A minibinder against Flavobacteriales DnaK

The starting design, a 66-residue minibinder, lay against the molecular chaperone DnaK from a Flavobacteriales bacterium mainly through its third helix, with further contacts from helix 1 and the tail. All structures and binding outcomes here were model predictions, and experiments might show otherwise.

Target sequence: MNEALRYSDKDLTEFKKLIEEKILNAEKDLKHFQGQIDYSGNNSGDETGKKLGSMEDGSEALGREKIAQLAHRQRKFIQQLKAAIVRIENKTYGVCRQTGKLISKQRLNIVPHTTLSIEAKNAQQQEY

Starting design: QKRLFRRLLELLMNKDLTKEQVRVIGRIVQRLYKKYPDDPIIRMARIWLAFEVDDYDIDPADIEED

Co-folded model of the target and the binder:
């Protein structure tokens, strides 16, 4: 096995705890928003104001299409966080797959699902 | 307050935001998340931020005020 840079077991344990919490919260929010989609599609009664969004003027209410877009983003995030848990278990979480160097904790705090450092990400975008 | 959060979420669904707009809005979202981490609308805005920072080469220091 290569002696490549990696986060310590202590850091990995802390990352796992935080990511598991984020997964639980994202799953909870997804169920909430998915219930809004299902209810809107199966029930034409809207006396209680069940749509996600504004109840005031209705012009700002989120429609079923927009709720579905939000749910799709939530599912994608959950999938990527579960993949991050696998990387933690394999001791590779937080290692940039392009450079082999550590991704900063500052970046992982904002983008916990990423596999690329900001330098590697910048290099990809400059191709355009 | 809840009306403002819903309007924020609607703004974030707009795919025409520039990198500069993402940076400015991202700082706001991060501050709101620190104050209201249990609000599901704010949590969804934070997920938007995670994807946008990953899509752009935005320095995380620009999003974190500290």
């Amino acid at each position: 096995m290569n002696e490549a840079l990696r986060y310590s077991d202590k850091d990995l344990t802390e990352f796992k705890k935080l990511i598991e919490e984020k997964i639980l919260n994202a799953e909870k929010d997804l169920k909430h928003f998915q219930g809004q989609i299902d209810y809107s599609g199966n029930n034409s009664g809207d006396e209680t104001g069940k749509k996600l969004g504004s109840m005031e003027d209705g012009s700002e209410a989120l429609g079923r299409e927009k709720i579905a877009q939000l749910a799709h983003r939530q599912r994608k995030f959950i999938q990527q966080l579960k993949a991050a848990i696998v990387r933690i278990e394999n001791k590779t979480y937080g290692v940039c797959r392009q450079t082999g160097k550590l991704i900063s904790k500052q970046r992982l705090n904002i983008v916990p699902h990423t596999t690329l450092s900001i330098e590697a990400k910048n290099a990809q975008q400059q191709e355009y | 307050q809840k009306r403002l959060f819903r309007r924020l979420l609607e703004l974030l669904m707009n795919k025409d935001l520039t990198k500069e707009q993402v940076r400015v809005i991202g700082r706001i979202v991060q501050r709101l998340y620190k104050k209201y981490p249990d609000d599901p609308i704010i949590r969804m805005a934070r997920i938007w931020l995670a994807f946008e920072v990953d899509d752009y080469d935005i320095d995380p220091a620009d999003i974190e005020e500290d």

On binder helix 3, Met44, Ile47 and Phe51 covered a target surface around Phe33, Arg73 and Phe77, flanked by salt bridges from binder Arg43 and Asp54 to target Asp29 and Arg107. Each step made replacements in the baseline, the best binder so far.

Step 1 was Met13Ile+Asp55Gly. Met13, on helix 1, had touched target Lys66, Gln69 and Leu70, and the Asp55 backbone had hydrogen-bonded to target Gln125. Swapped into the baseline, the pair impaired predicted binding. Glycine kept the backbone bond while isoleucine lost Gln69, so methionine's reach may have mattered.

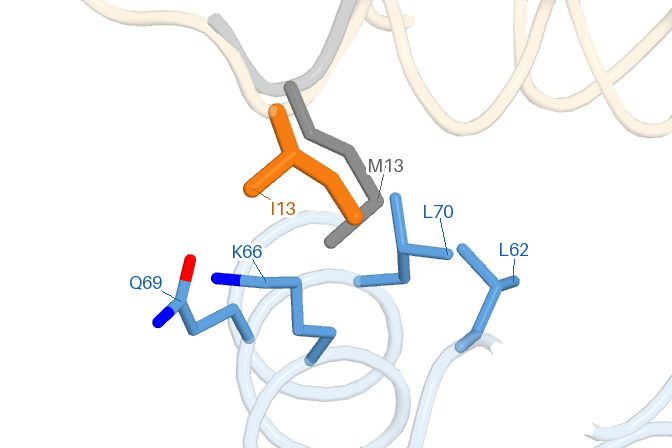
Met13Ile, old side chain gray and new orange, with target Leu62, Lys66, Gln69 and Leu70 in blue. The close-ups each come from a single predicted structure, whose polar contacts are dashed; the text goes by what most predictions agree on, which may be fewer bonds.

Step 2 was Met44Ser+Asp57Gly. Met44 had rested against target Phe33, Leu70 and Gln74, and the tail's Asp57 against target Asn122. Predicted binding afterward was improved, and this became the baseline. Ser44 kept Phe33 and hydrogen-bonded to target Arg73, while Gly57 only grazed the surface. Small residues possibly fitted better, though neither replacement was tested alone.

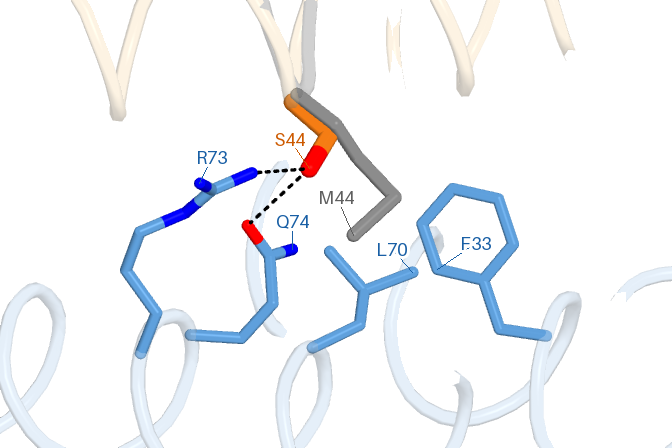
Met44Ser with target Phe33, Leu70, Arg73 and Gln74.

Step 3, Arg43Leu+Asp54Pro, replaced the salt-bridge partners of target Asp29 and Arg107. Modelled with the target, the variant seemed a far weaker binder. It could not be placed reliably, perhaps because both charge pairs were gone and proline tends to disrupt helices.

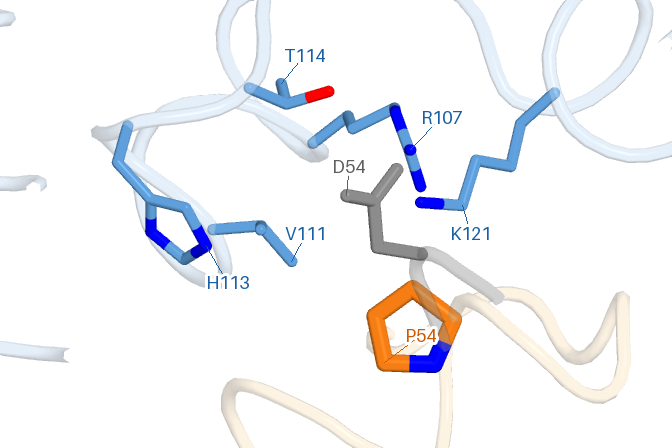
Asp54Pro with target Arg107, Val111, His113 and Thr114.

Step 4 was Glu10Leu+Pro40Ala+Arg43Tyr. On the target, Lys66 had met binder Glu10; Asp29, His32 and Phe33 had met binder Pro40; and Asp29 had paired with binder Arg43. Together the replacements weakened computed binding. Leu10 touched target Leu62 instead, Ala40 kept only Asp29, and Tyr43 hydrogen-bonded to the target's Lys22 backbone, probably a poor exchange for the salt bridge and lost packing.

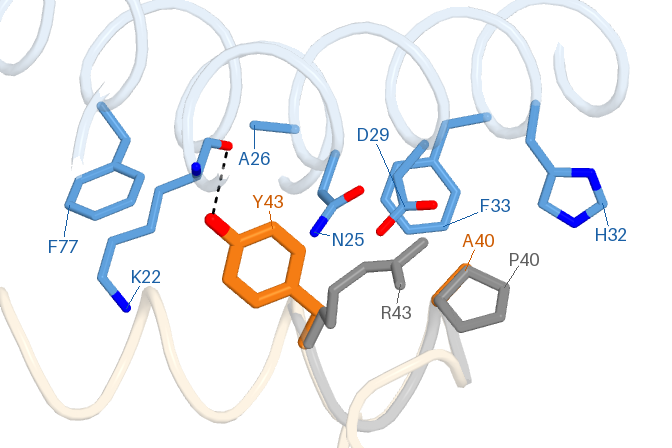
Arg43Tyr and Pro40Ala with target Lys22, Asn25, Asp29, His32 and Phe33.

Step 5 was Ile47Val+Ala50Ser, midway along helix 3. Ile47 had leaned on target Arg73 and Phe77, while Ala50 had only brushed the area around target Ile110. Predicted binding afterward was about unchanged, and the baseline stayed. Valine lost Arg73 and serine hydrogen-bonded to the Ile110 backbone, effects that may have cancelled.

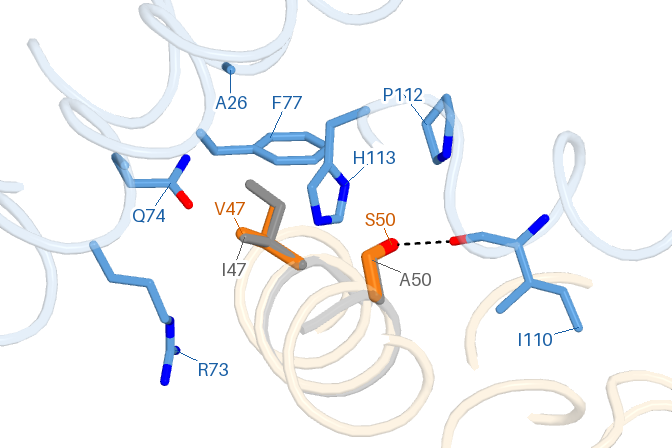
Ile47Val and Ala50Ser with target Arg73, Phe77 and Ile110.

Step 6 was Ala50Glu+Phe51Trp+Val53Phe. Beside the lightly engaged Ala50, Phe51 had nestled among target Arg73, Lys76, Phe77, Gln80 and His113, and Val53 against target Ile110 and Val111. The modelled variant appeared a much weaker binder. No dependable placement emerged, suggesting too little room for these larger side chains together.

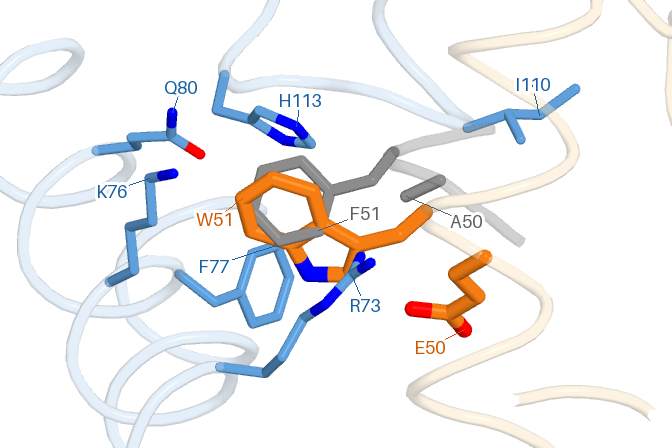
Phe51Trp and Ala50Glu with target Arg73, Phe77, Ile110 and His113.

Step 7 was Arg46Leu+Phe51Tyr. Arg46 had hydrogen-bonded to the target backbone at Asn109 and Ile110, and Phe51 had occupied the site around target Phe77. Introduced into the baseline, the pair sharply impaired predicted binding. The binder shifted, Leu46 found no lasting partner, and Tyr51 lay against target Phe77, Val111 and His113. Leucine's side chain cannot donate hydrogen bonds, which plausibly contributed.

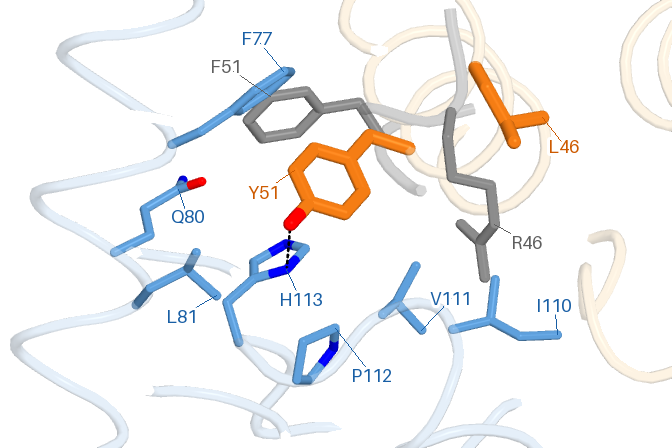
Phe51Tyr and Arg46Leu with target Phe77, Ile110, Val111 and His113.

Step 8 was Ala50Val+Asp54Ser+Glu64Val. Ala50 had made little contact, Asp54 had bonded to target Arg107, His113 and Thr114, and Glu64 had touched target Ile110. Computed binding afterward was greatly reduced. Both valines found hydrophobic contacts, but the binder moved and Ser54 kept none of aspartate's bonds, a likely cost.

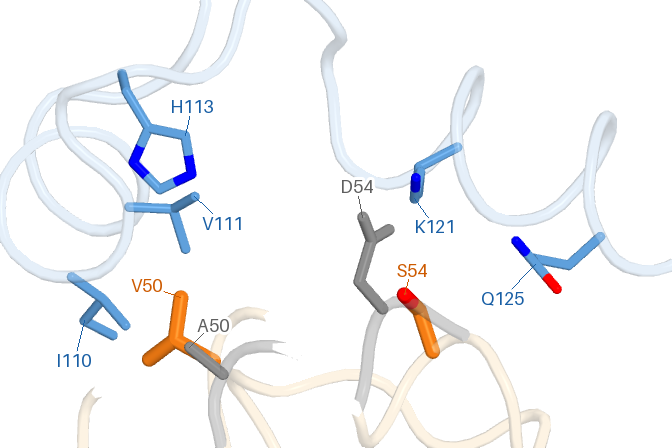
Asp54Ser and Ala50Val, the old binder overlaid on the new pose, with target Val111, His113, Lys121 and Gln125.

Step 9 was Pro40Val+Ala50Ser+Pro60Ala. Pro40 had touched target Asp29, His32 and Phe33, Ala50 had skimmed target Ile110, and the tail's Pro60 had covered target Gln106, Arg107 and Ile110. In the modelled complex the variant seemed a stronger binder, and it became the baseline. Val40 lost His32, Ser50 bonded to the Ile110 backbone, and Ala60 kept proline's contacts. Binder Arg6 gained packing on target Ala61 and Leu62, while binder Ser44 released target Arg73. The new hydrogen bond may have helped, but Ser50 had also appeared in neutral step 5, so removing the prolines possibly mattered.

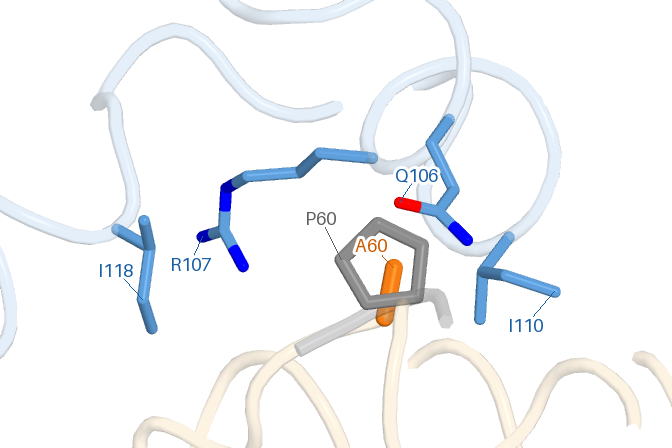
Pro60Ala with target Gln106, Arg107 and Ile110.

Step 10 was Glu52Ala+Ile63Val. Glu52 had formed a salt bridge with target Arg73, and Ile63 had scarcely reached target Ile110. Swapped in, the pair left predicted binding about the same and was not kept. The bridge vanished while binder Ile47 regained Arg73, so that charge pair was apparently dispensable or compensated.

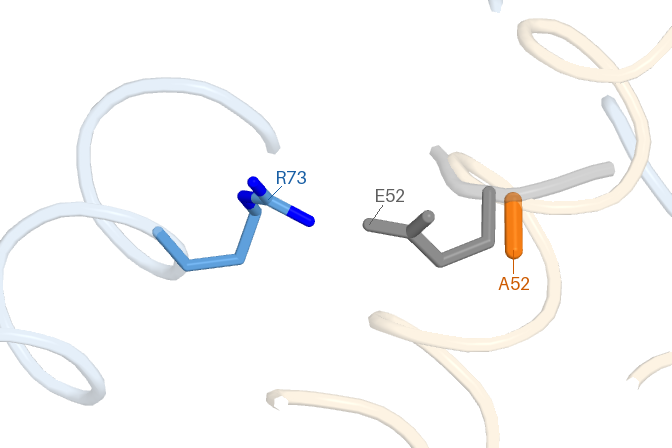
Glu52Ala with target Arg73.

Step 11 was Met13Ile+Asp54Gln+Glu64Ile. Met13 had reached target Gln69, Asp54 had paired with target Arg107, and Glu64 had hydrogen-bonded to target Asn109. Predicted binding afterward was reduced. Ile13 again lost Gln69, Gln54 held Arg107 by a hydrogen bond instead of a salt bridge, and Ile64 traded Asn109 for packing on target Gln106. Any of these could have been responsible.

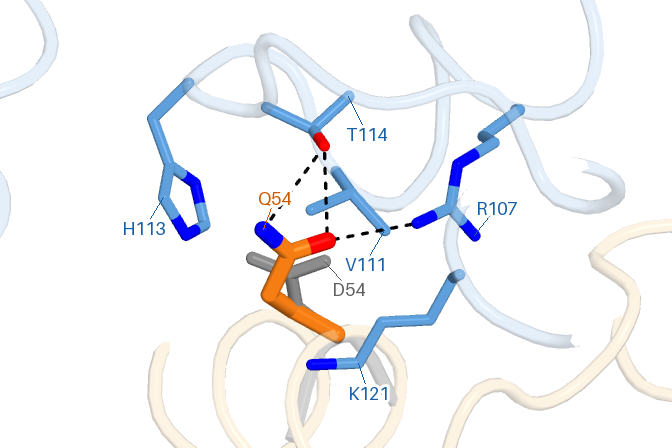
Asp54Gln with target Arg107, Val111 and Thr114.

Step 12 was Ser44Leu+Gly57Phe. Ser44 had touched target Phe33 and hydrogen-bonded to target Gln74, while Gly57 had hovered near target Lys121. As modelled, the variant looked a far weaker binder. Leu44 kept only Phe33, binder Val40 lost that same ring, and Phe57 settled on target Lys121 and Gln125. Added bulk may have disturbed the fit, consistent with step 2.

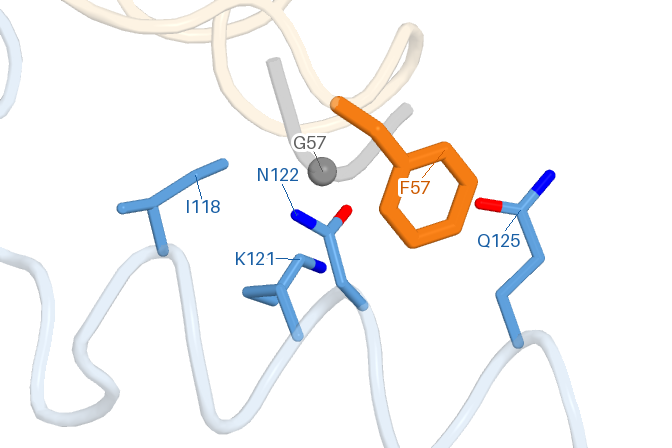
Gly57Phe with target Ile118, Lys121, Asn122 and Gln125.

Step 13 was Val40Met+Phe51Asp. Val40 had contacted target Asp29 and Phe33, and Phe51 target Arg73, Lys76, Phe77 and His113. Placed in the baseline, the pair impaired computed binding. Met40 added target His32, but Asp51 hardly engaged anything, suggesting that ring packing suited this site better than negative charge, despite its basic residues.

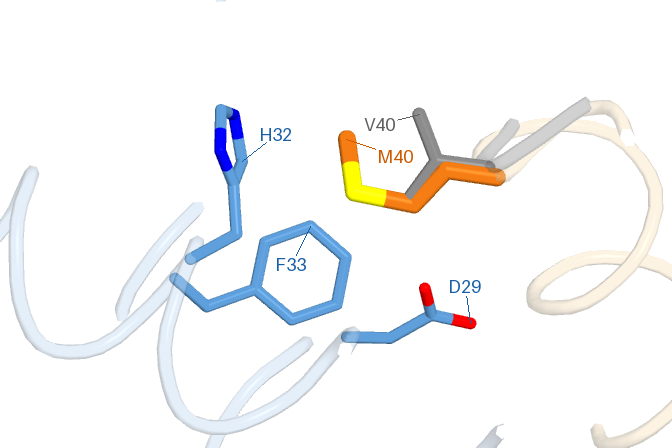
Val40Met with target Asp29, His32 and Phe33.

Step 14 was Tyr33Trp+Trp48Lys+Ala60Thr. Tyr33, on helix 2, had grazed target Lys22, Trp48 had covered target Gln69, Leu70 and Arg73, and Ala60 had met target Gln106, Arg107 and Ile110. Expected binding afterward was much lower. Trp33 and Thr60 kept the same partners, whereas Lys48 retained only Arg73, making lost packing and like-charge repulsion plausible causes.

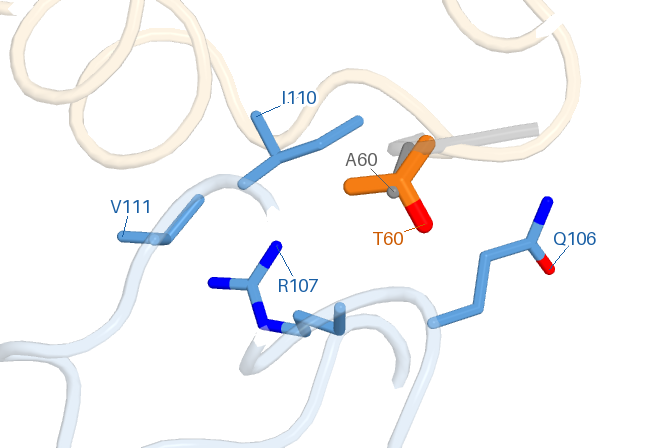
Ala60Thr with target Gln106, Arg107, Ile110 and Val111.

Step 15 was Met13Glu+Tyr56Leu+Ala60Trp. Met13 had spanned target Lys66, Gln69 and Leu70, Tyr56 had brushed target Gln125, and Ala60 had sat against target Gln106, Arg107 and Ile110. The modelled variant seemed to bind far more weakly. Leu56 gained a backbone bond to Gln125, but Glu13 largely disengaged and Trp60 kept only Ile110. Charge at 13 and bulk at 60 probably fitted poorly.

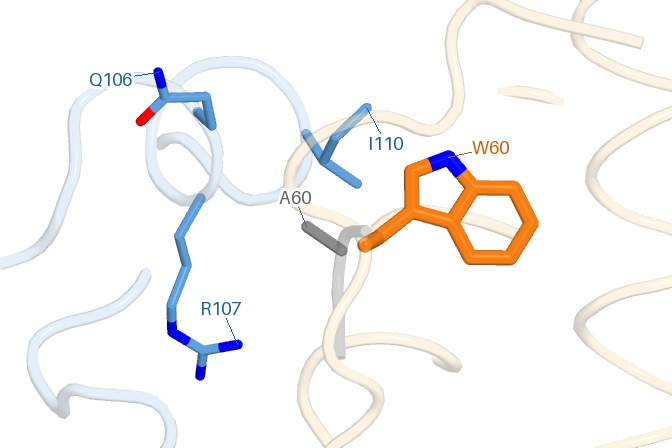
Ala60Trp with target Gln106, Arg107 and Ile110.

Step 16 was Arg6Lys+Arg46Leu+Phe51Ile. Arg6 had bonded to the target backbone at Gly58, Arg46 had done so at Asn109 and Ile110, and Phe51 had filled the site around target Phe77. Swapped in, the replacements greatly impaired predicted binding. Those backbone bonds disappeared and Ile51 touched only target Arg73, so several losses probably added up.

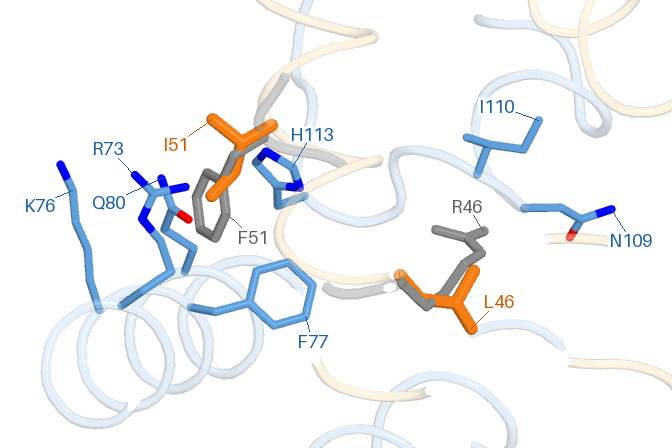
Phe51Ile and Arg46Leu with target Arg73, Phe77, Asn109 and Ile110.

The best design came from step 9 and carried Pro40Val+Met44Ser+Ala50Ser+Asp57Gly+Pro60Ala. Its interface was confidently modelled, and its predicted binding was far better than the start's.

Final design: QKRLFRRLLELLMNKDLTKEQVRVIGRIVQRLYKKYPDDVIIRSARIWLSFEVDDYGIDAADIEED

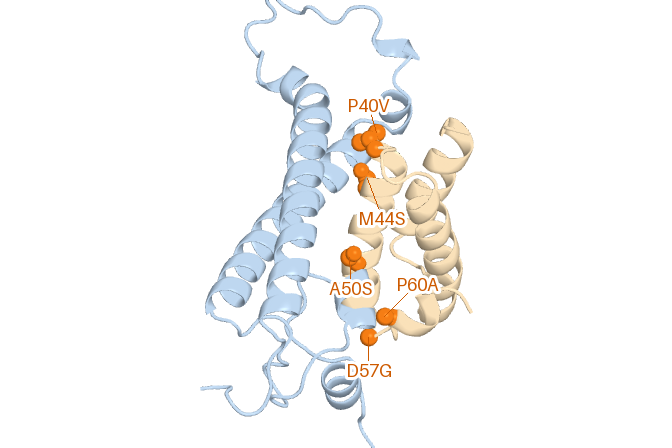
The final complex, target pale blue and binder pale orange, with side chains that differ from the start as orange spheres.

Although replacements always came in groups, the predictions favored an interface carried by binder helix 3: Arg43 and Asp54 pairing with target Asp29 and Arg107, Arg46 and Ser50 bonding to the target backbone around Ile110, and aromatic Trp48 and Phe51 covering the target helix bearing Arg73. Elsewhere on the binder they favored a long, uncharged Met13, a compact Val40, and small residues at 44, 57 and 60. They disfavored designs that crowded those small positions or the stretch from 50 to 53, put charge at 13, 48 or 51, or gave up Arg43, Arg46 or Asp54.